User: The target is a putative sterol carrier protein from Clostridia.

Target sequence: MFTLEETVEKLKENISAPPGMEATTATYQFILEGDGGGNYILKFQDGRGSIEQGTAENPDVTITMQVSDFIDLVSGKLNAITAFMTGKLTISGDFNLALKLQSLL

Starting nanobody, numbered sequentially along the chain: QVQLQESGGGLVQAGGSLRLSCAASGNTSSIVPTGWYRQAPGKEREFVAGILGSRTVYADSVKGRFTISRDNAKNTVYLQMNSLKPEDTAVYYCAAFASTDGRTYWGQGTQVTVSS

Co-folded model of the target and the binder:
Amino acid sequence: MFTLEETVEKLKENISAPPGMEATTATYQFILEGDGGGNYILKFQDGRGSIEQGTAENPDVTITMQVSDFIDLVSGKLNAITAFMTGKLTISGDFNLALKLQSLL
Amino acid sequence: QVQLQESGGGLVQAGGSLRLSCAASGNTSSIVPTGWYRQAPGKEREFVAGILGSRTVYADSVKGRFTISRDNAKNTVYLQMNSLKPEDTAVYYCAAFASTDGRTYWGQGTQVTVSS
């Protein structure tokens, strides 16, 4: 079982030079609910992605889920489309950007 | 302003097949993920299958038996159900997700009854 810290480190590696994001400029807000959760900002610009703890002023997309589901998502135990279709993940904002991100995880 | 209509349900013997259709009308240009759900009497609605572009996902209980597909020219999503079992008996609903407003649109449902 990954911790949230291990999950964030894995995500940093996965998004640092993500295929298909070369022209994408976007800010994603993750709201991770439950014990051990928190708020995280993913930014993509110039073909590179980064993640930091915090709350963005004007995110393009906000993704809300339980921290345990987030860990399962990033570790590959939970399919992103399944998570969305079953309500484990909710999306506010630009859905096409959310779908682009989900296809990379 | 998206309307969904399911069709293709009915009564079938165990081991048989049915093909469900979900036709979308209205402002359909923003629909992206589409899926099938089902609700058996006295149970909560459960996910069956979903499609996004060329990517498909299935509930474990239907993998290998059910196939979801999409005809973009007709704005229609299909669920091919093979090797049907009595436990597949349910009202089947399609759902479409509009990317512009984040809303989920539901059909009114079609009954599938699998007799032993």
């Amino acid at each position: 079982m990954f911790t949230l810290e291990e999950t964030v480190e894995k995500l940093k590696e996965n998004i640092s030079a993500p295929p298909g994001m070369e022209a994408t400029t976007a800010t994603y807000q993750f709201i991770l609910e439950g014990d051990g959760g928190g708020n995280y900002i993913l930014k993509f610009q110039d073909g590179r992605g980064s993640i930091e703890q915090g709350t963005a002023e004007n995110p393009d997309v906000t993704i809300t889920m339980q921290v345990s589901d987030f860990i399962d998502l990033v570790s590959g135990k939970l399919n992103a489309i399944t998570a969305f279709m079953t309500g484990k993940l909710t999306i506010s904002g630009d859905f096409n950007l959310a779908l682009k991100l989900q296809s990379l995880l | 302003q998206v309307q969904l209509q399911e069709s293709g349900g009915g009564l079938v013997q165990a081991g048989g097949s049915l093909r469900l259709s979900c036709a979308a009308s209205g402002n359909t240009s923003s629909i992206v993920p589409t899926g099938w759900y089902r609700q058996a009497p006295g149970k909560e609605r459960e996910f069956v299958a979903g499609i996004l572009g060329s990517r498909t996902v299935y509930a474990d209980s239907v993998k290998g038996r059910f196939t979801i597909s999409r005809d973009n020219a007709k704005n229609t999503v299909y669920l091919q159900m093979n090797s049907l079992k009595p436990e597949d008996t349910a009202v089947y609903y399609c759902a479409a997700f509009a990317s512009t407003d984040g809303r989920t649109y539901w059909g009114q449902g079609t009954q599938v009854t699998v007799s032993s």

Advisor: All structures and binding effects here are predicted by computation, not measured in a laboratory.

User: If we swap in P33Y + G102S, does the binder hold onto the target any differently?

Advisor: Yes, it is predicted to hold on far better. The starting nanobody has no reliable docked position. Now Tyr33 in CDR1 rests against the target's helical Phe84 and Met85, while Ser102 in CDR3 hydrogen-bonds to the backbone of the target's loop residue Gly93. An aromatic ring suits that greasy helix, and serine offers a hydroxyl that glycine lacks, though their contributions can't be separated. This pair becomes the baseline.

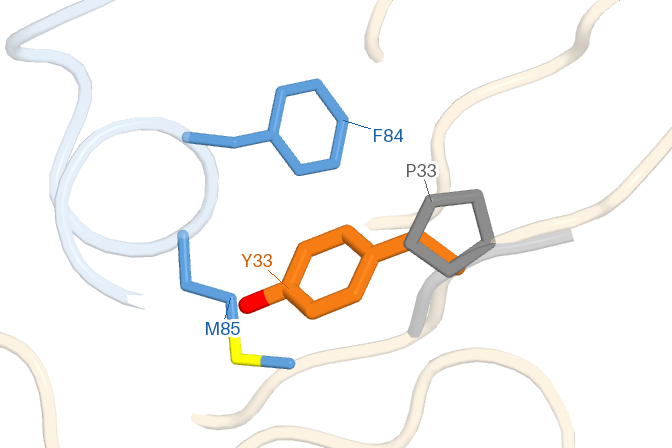
P33Y by target Phe84 and Met85, with the old binder laid onto the new pose; close-ups show old side chains gray, new ones orange and target residues blue. Here and below, any dashes link polar atoms that lie close in one sampled model; the description keeps to bonds found in a majority of the models.

User: Predict the consequence of Y33L + G50K for target engagement.

Advisor: Probably much weaker engagement, with no dependable pose. The binder gives up the Tyr33 ring against target Phe84 and Met85. Its Gly50 in CDR2, which only grazes Met85, becomes a long, charged lysine that may not fit there. The baseline stays.

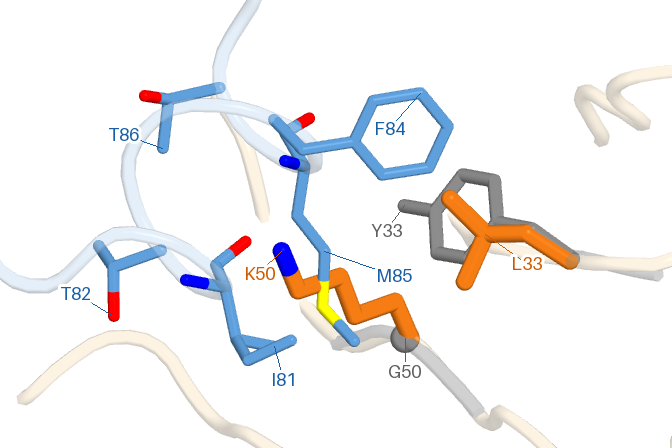
Y33L + G50K laid onto the earlier pose, with target Ile81, Thr82, Phe84, Met85 and Thr86.

User: Does F97I give the target a stronger partner than the baseline?

Advisor: No, a weaker one is predicted. In CDR3, Ile97 touches the same target residues as Phe97, namely Phe84 and Phe95, so the contacts alone don't explain the drop. A flat ring may nestle between two phenylalanines better than a smaller, branched side chain. Phe97 is kept.

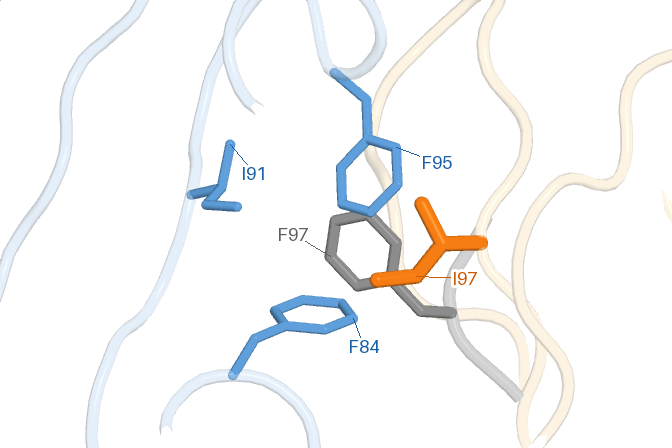
F97I with target Phe84, Ile91 and Phe95.

User: Is F97Y + S99D an improvement over the baseline?

Advisor: No, it is predicted to be a big step backward, and the binder no longer docks convincingly. Tyr97 adds a hydroxyl where Phe97 meets target Phe84 and Phe95. Asp99, also in CDR3, adds a charge where serine brushes target Gly93 and Phe95. Either polar group could be costly to bury.

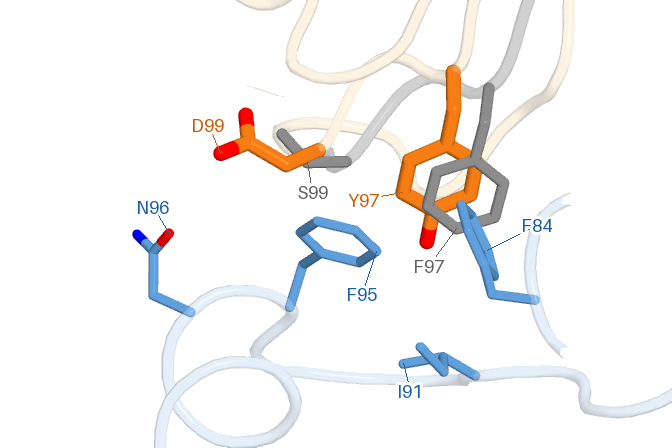
F97Y + S99D with target Phe84, Ile91, Phe95 and Asn96.

User: Does G50T enhance binding to the target?

Advisor: No, it sharply reduces predicted binding and leaves no clear pose. The binder's Gly50 hardly contacts target Met85, yet replacing it alone is enough to do this. I infer that glycine's value is the room it leaves, which branched threonine would take up.

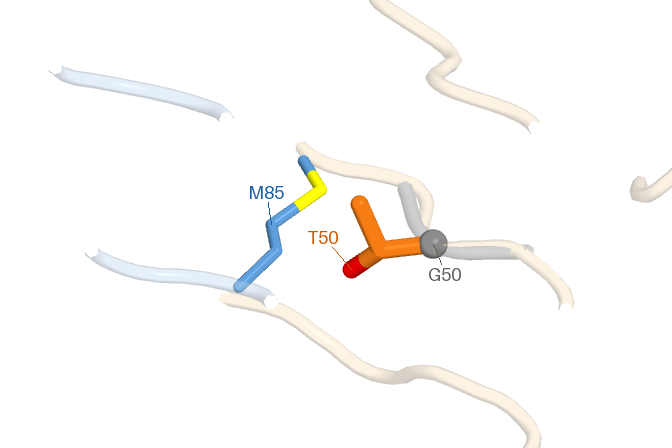
G50T laid onto the earlier pose, beside target Met85.

User: In short, what is the expected effect of V32G on binding?

Advisor: It is expected to diminish binding greatly. Val32 in CDR1 lies against target Phe95, and with glycine the model finds no settled arrangement. Removing the side chain takes away a hydrophobic contact and may also loosen the loop that carries the binder's Tyr33.

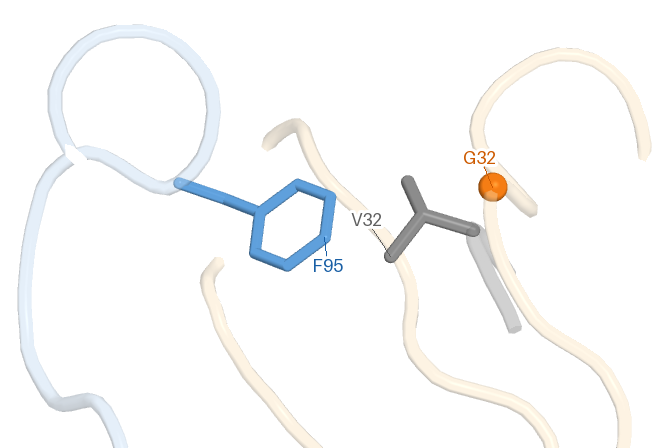
V32G beside target Phe95.

User: With Y33W + G50Y, does the binder grip the target any differently?

Advisor: Yes, it is predicted to lose its hold badly, with no trustworthy pose. Both substitutions add bulk near target Met85, which the binder's Tyr33 leans on and Gly50 skims. Since threonine alone is disruptive at 50, tyrosine there could account for the result, so this says little about tryptophan at 33.

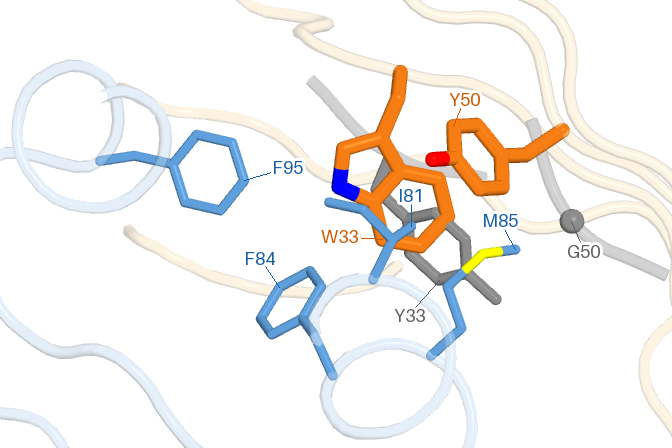
Y33W + G50Y with target Ile81, Phe84, Met85 and Phe95.

User: What do you predict S102D does to target engagement?

Advisor: Probably much weaker engagement, as the docking becomes uncertain. The binder's Ser102 hydrogen-bonds to the backbone of target Gly93. Serine is small and can donate or accept such a bond, whereas aspartate is larger, charged and normally only accepts. That may be a poor match for this loop.

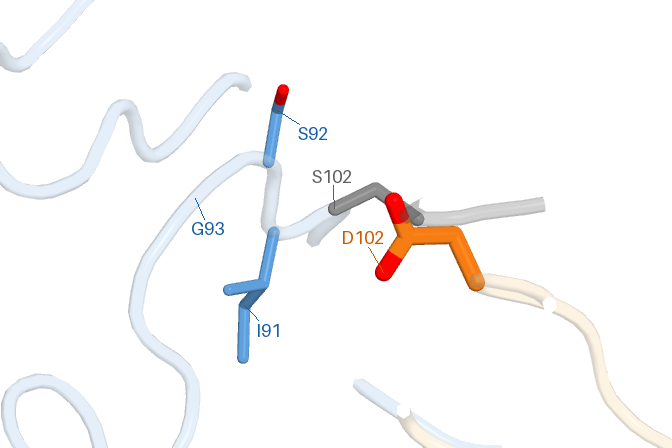
S102D with target Ile91, Ser92 and Gly93.

User: Would L52W make a stronger partner than the baseline?

Advisor: No, a far weaker one by prediction. Leu52 in CDR2 sits against target Ile81 and Phe95, while the tryptophan variant has no credible placement. Both side chains are hydrophobic, so the likely problem is fitting a large, rigid double ring into that space.

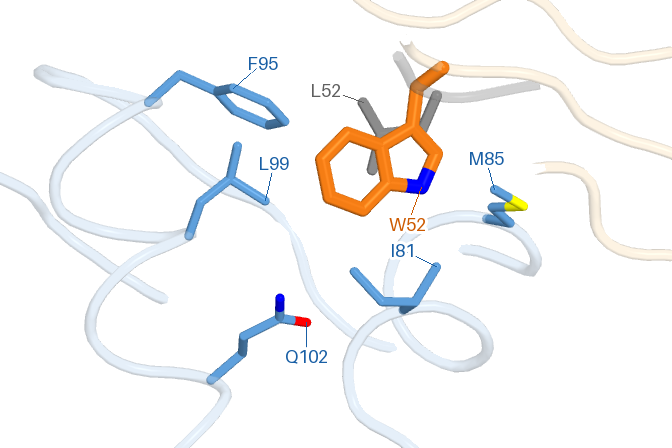
L52W laid onto the earlier pose, with target Ile81, Met85, Phe95, Leu99 and Gln102.

User: Does Y33L + G50A improve on the baseline?

Advisor: No, it is a predicted step backward, though the binder still docks, in a shifted position. Its Leu33 keeps tyrosine's contacts with target Phe84 and Met85 and adds Ile81, while Ala50 presses on Met85. The binder's Val32 gains target Leu99, its Phe97 gains Met85, its Val57 trades Met85 for Ile81, and its Leu52 loses Phe95.

The added contacts evidently don't ensure a better fit. Still, the same Leu33 gives no clear pose alongside Lys50, which supports the idea that position 50 has little room. Tyr33 and Gly50 stay.

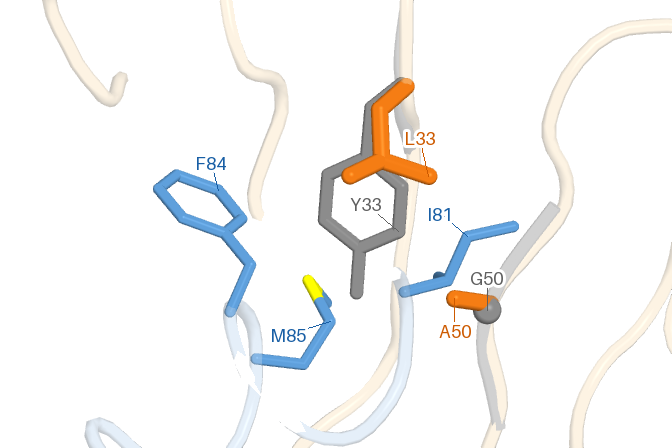
Y33L + G50A with target Ile81, Phe84 and Met85, the old binder laid onto the new pose.

User: Is binding enhanced by V32L + S102Y?

Advisor: No, predicted binding falls steeply and no firm pose emerges. Leucine lengthens the binder's Val32, which already reaches target Phe95. Tyrosine puts a large ring where Ser102 bonds to the backbone of target Gly93. Crowding at either site is plausible.

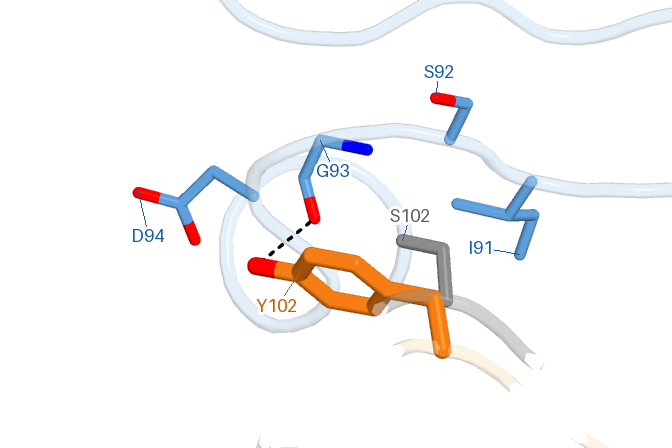
S102Y with target Ile91, Ser92, Gly93 and Asp94.

User: Briefly, what effect should we expect from R55A + S102R?

Advisor: It is expected to diminish binding severely, with no well-defined complex. In CDR2, alanine removes most of the Arg55 side chain that lies on target Ile81. In CDR3, a long, charged arginine replaces the serine bonded to target Gly93. The second change fits the trouble with other replacements for Ser102, but neither is isolated.

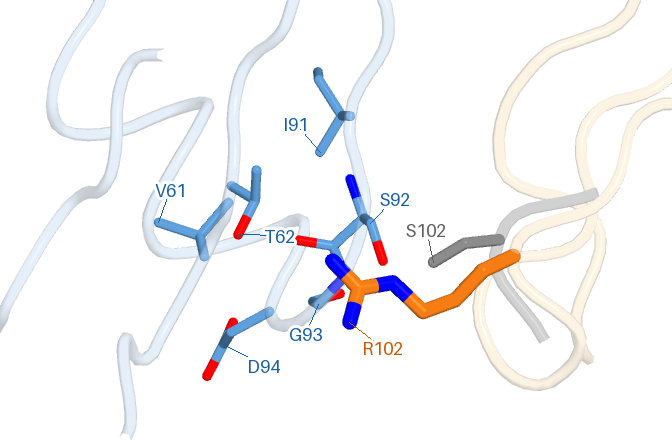
S102R laid onto the earlier pose, with target Val61, Thr62, Ile91, Ser92, Gly93 and Asp94.

User: If we swap in R55L + T104F, does the binder's hold change?

Advisor: Yes, it is predicted to hold on far better. The binder's Leu55 keeps arginine's contact with target Ile81, offering a hydrocarbon surface without the charge. In CDR3, Thr104 has no consistent contact, whereas Phe104 reaches target Phe84. Both changes suit a hydrophobic patch, and either or both may drive the gain. They join the baseline.

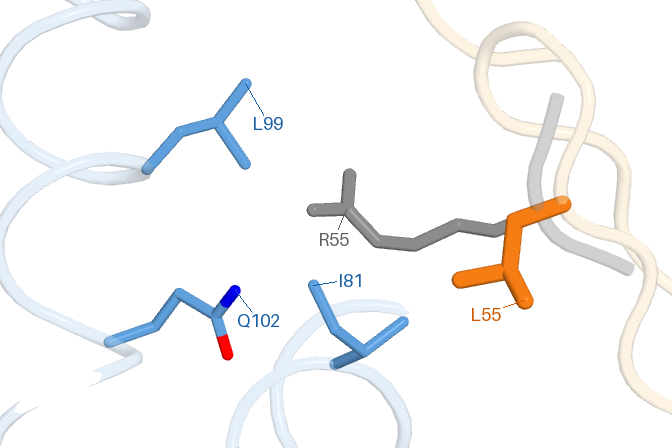
R55L with target Ile81, Leu99 and Gln102.

User: Predict how L52I affects target engagement.

Advisor: Probably stronger engagement. The binder's Leu52 contacts target Ile81 and Phe95. Ile52 gives up Ile81, keeps Phe95 and adds Phe84, Met85 and Leu99, while the binder's Phe97 picks up Ile91 on a target strand. Isoleucine is the same size as leucine but branches nearer the backbone, so the gain seems to come from shape. It is carried forward.

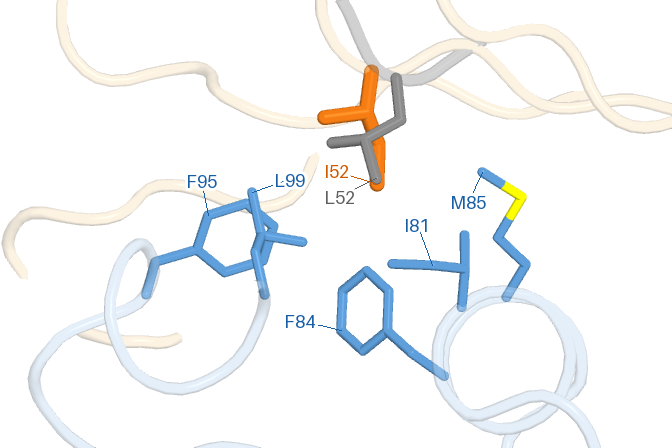
L52I with target Ile81, Phe84, Met85, Phe95 and Leu99.

User: Does Y33Q + V57W give the target a stronger partner than this baseline?

Advisor: No, the prediction is a much weaker one, without a reliable pose. Polar glutamine replaces the binder's Tyr33 ring against target Phe84 and Met85, and bulky tryptophan replaces Val57 in CDR2, which also touches Met85. Lost packing, crowding or both could be responsible.

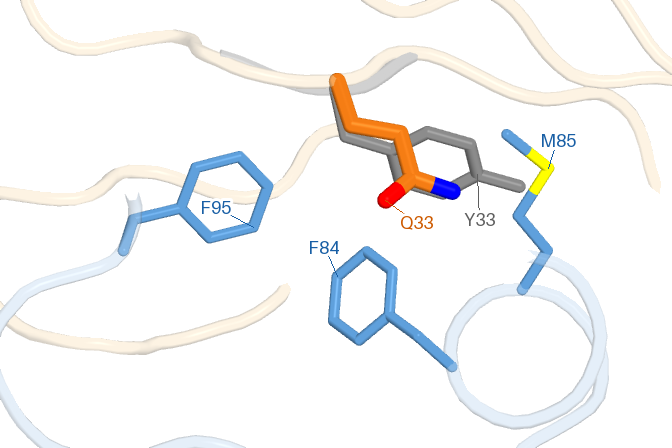
Y33Q laid onto the earlier pose, with target Phe84, Met85 and Phe95.

User: Is S99L + S102P an improvement over the baseline?

Advisor: No, it is a large predicted step backward. The binder's Leu99 settles against target Phe95, which serine only brushes. But Pro102 makes no lasting contact, whereas Ser102 lies against target Ser92 and hydrogen-bonds to the Gly93 backbone. The binder's Ile52 also loses target Phe95, and its Phe97 loses Ile91. Proline lacks the hydroxyl and constrains the loop, which makes it a likely cause, though leucine may contribute. The baseline stands.

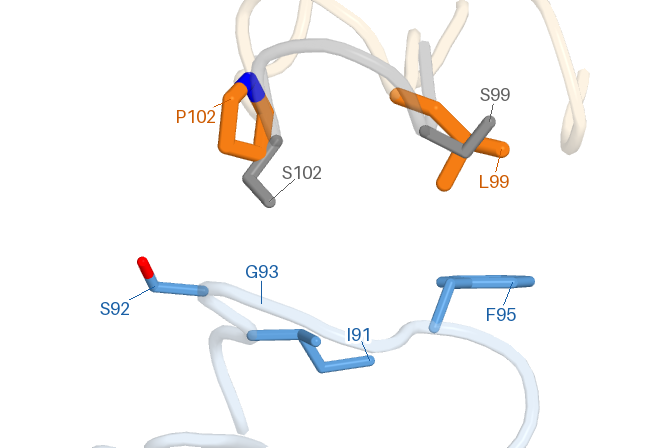
S99L + S102P with target Ile91, Ser92, Gly93 and Phe95.

User: Which design is best overall, and what does this target want from a binder?

Advisor: The best carries P33Y + L52I + R55L + G102S + T104F. It is predicted to bind far better than the start, with a confidently modelled interface.

Final sequence: QVQLQESGGGLVQAGGSLRLSCAASGNTSSIVYTGWYRQAPGKEREFVAGIIGSLTVYADSVKGRFTISRDNAKNTVYLQMNSLKPEDTAVYYCAAFASTDSRFYWGQGTQVTVSS

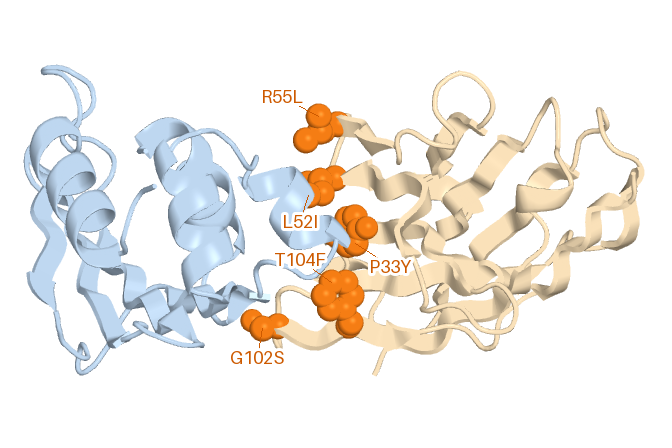
The final complex, with the target pale blue, the binder pale orange and side chains that differ from the start as orange spheres.

The predictions favor closely fitted hydrophobic cover over the target's helical Ile81, Phe84, Met85, Phe95 and Leu99. On the binder, that means aromatics at Tyr33, Phe97 and Phe104, all meeting target Phe84, and compact aliphatic side chains elsewhere: Val32 on Phe95, Leu55 on Ile81, Val57 on Met85, and Ile52 spanning the patch. The support for Tyr33, Leu55, Val57 and Phe104 comes only from paired substitutions.

Two polar anchors complete the modelled interface. The binder's small, neutral Ser102 bonds to the backbone of target Gly93, and its framework Tyr37 bonds to the backbone of Met85. Framework Phe47 also covers target Met85 and Thr86, though neither framework position is varied here.

The predictions favor keeping glycine at binder position 50 and serine at 102. They argue against stripping the side chain from 32, putting a large ring at 52, trading the ring at 97 for isoleucine, or bringing charge or proline to 102.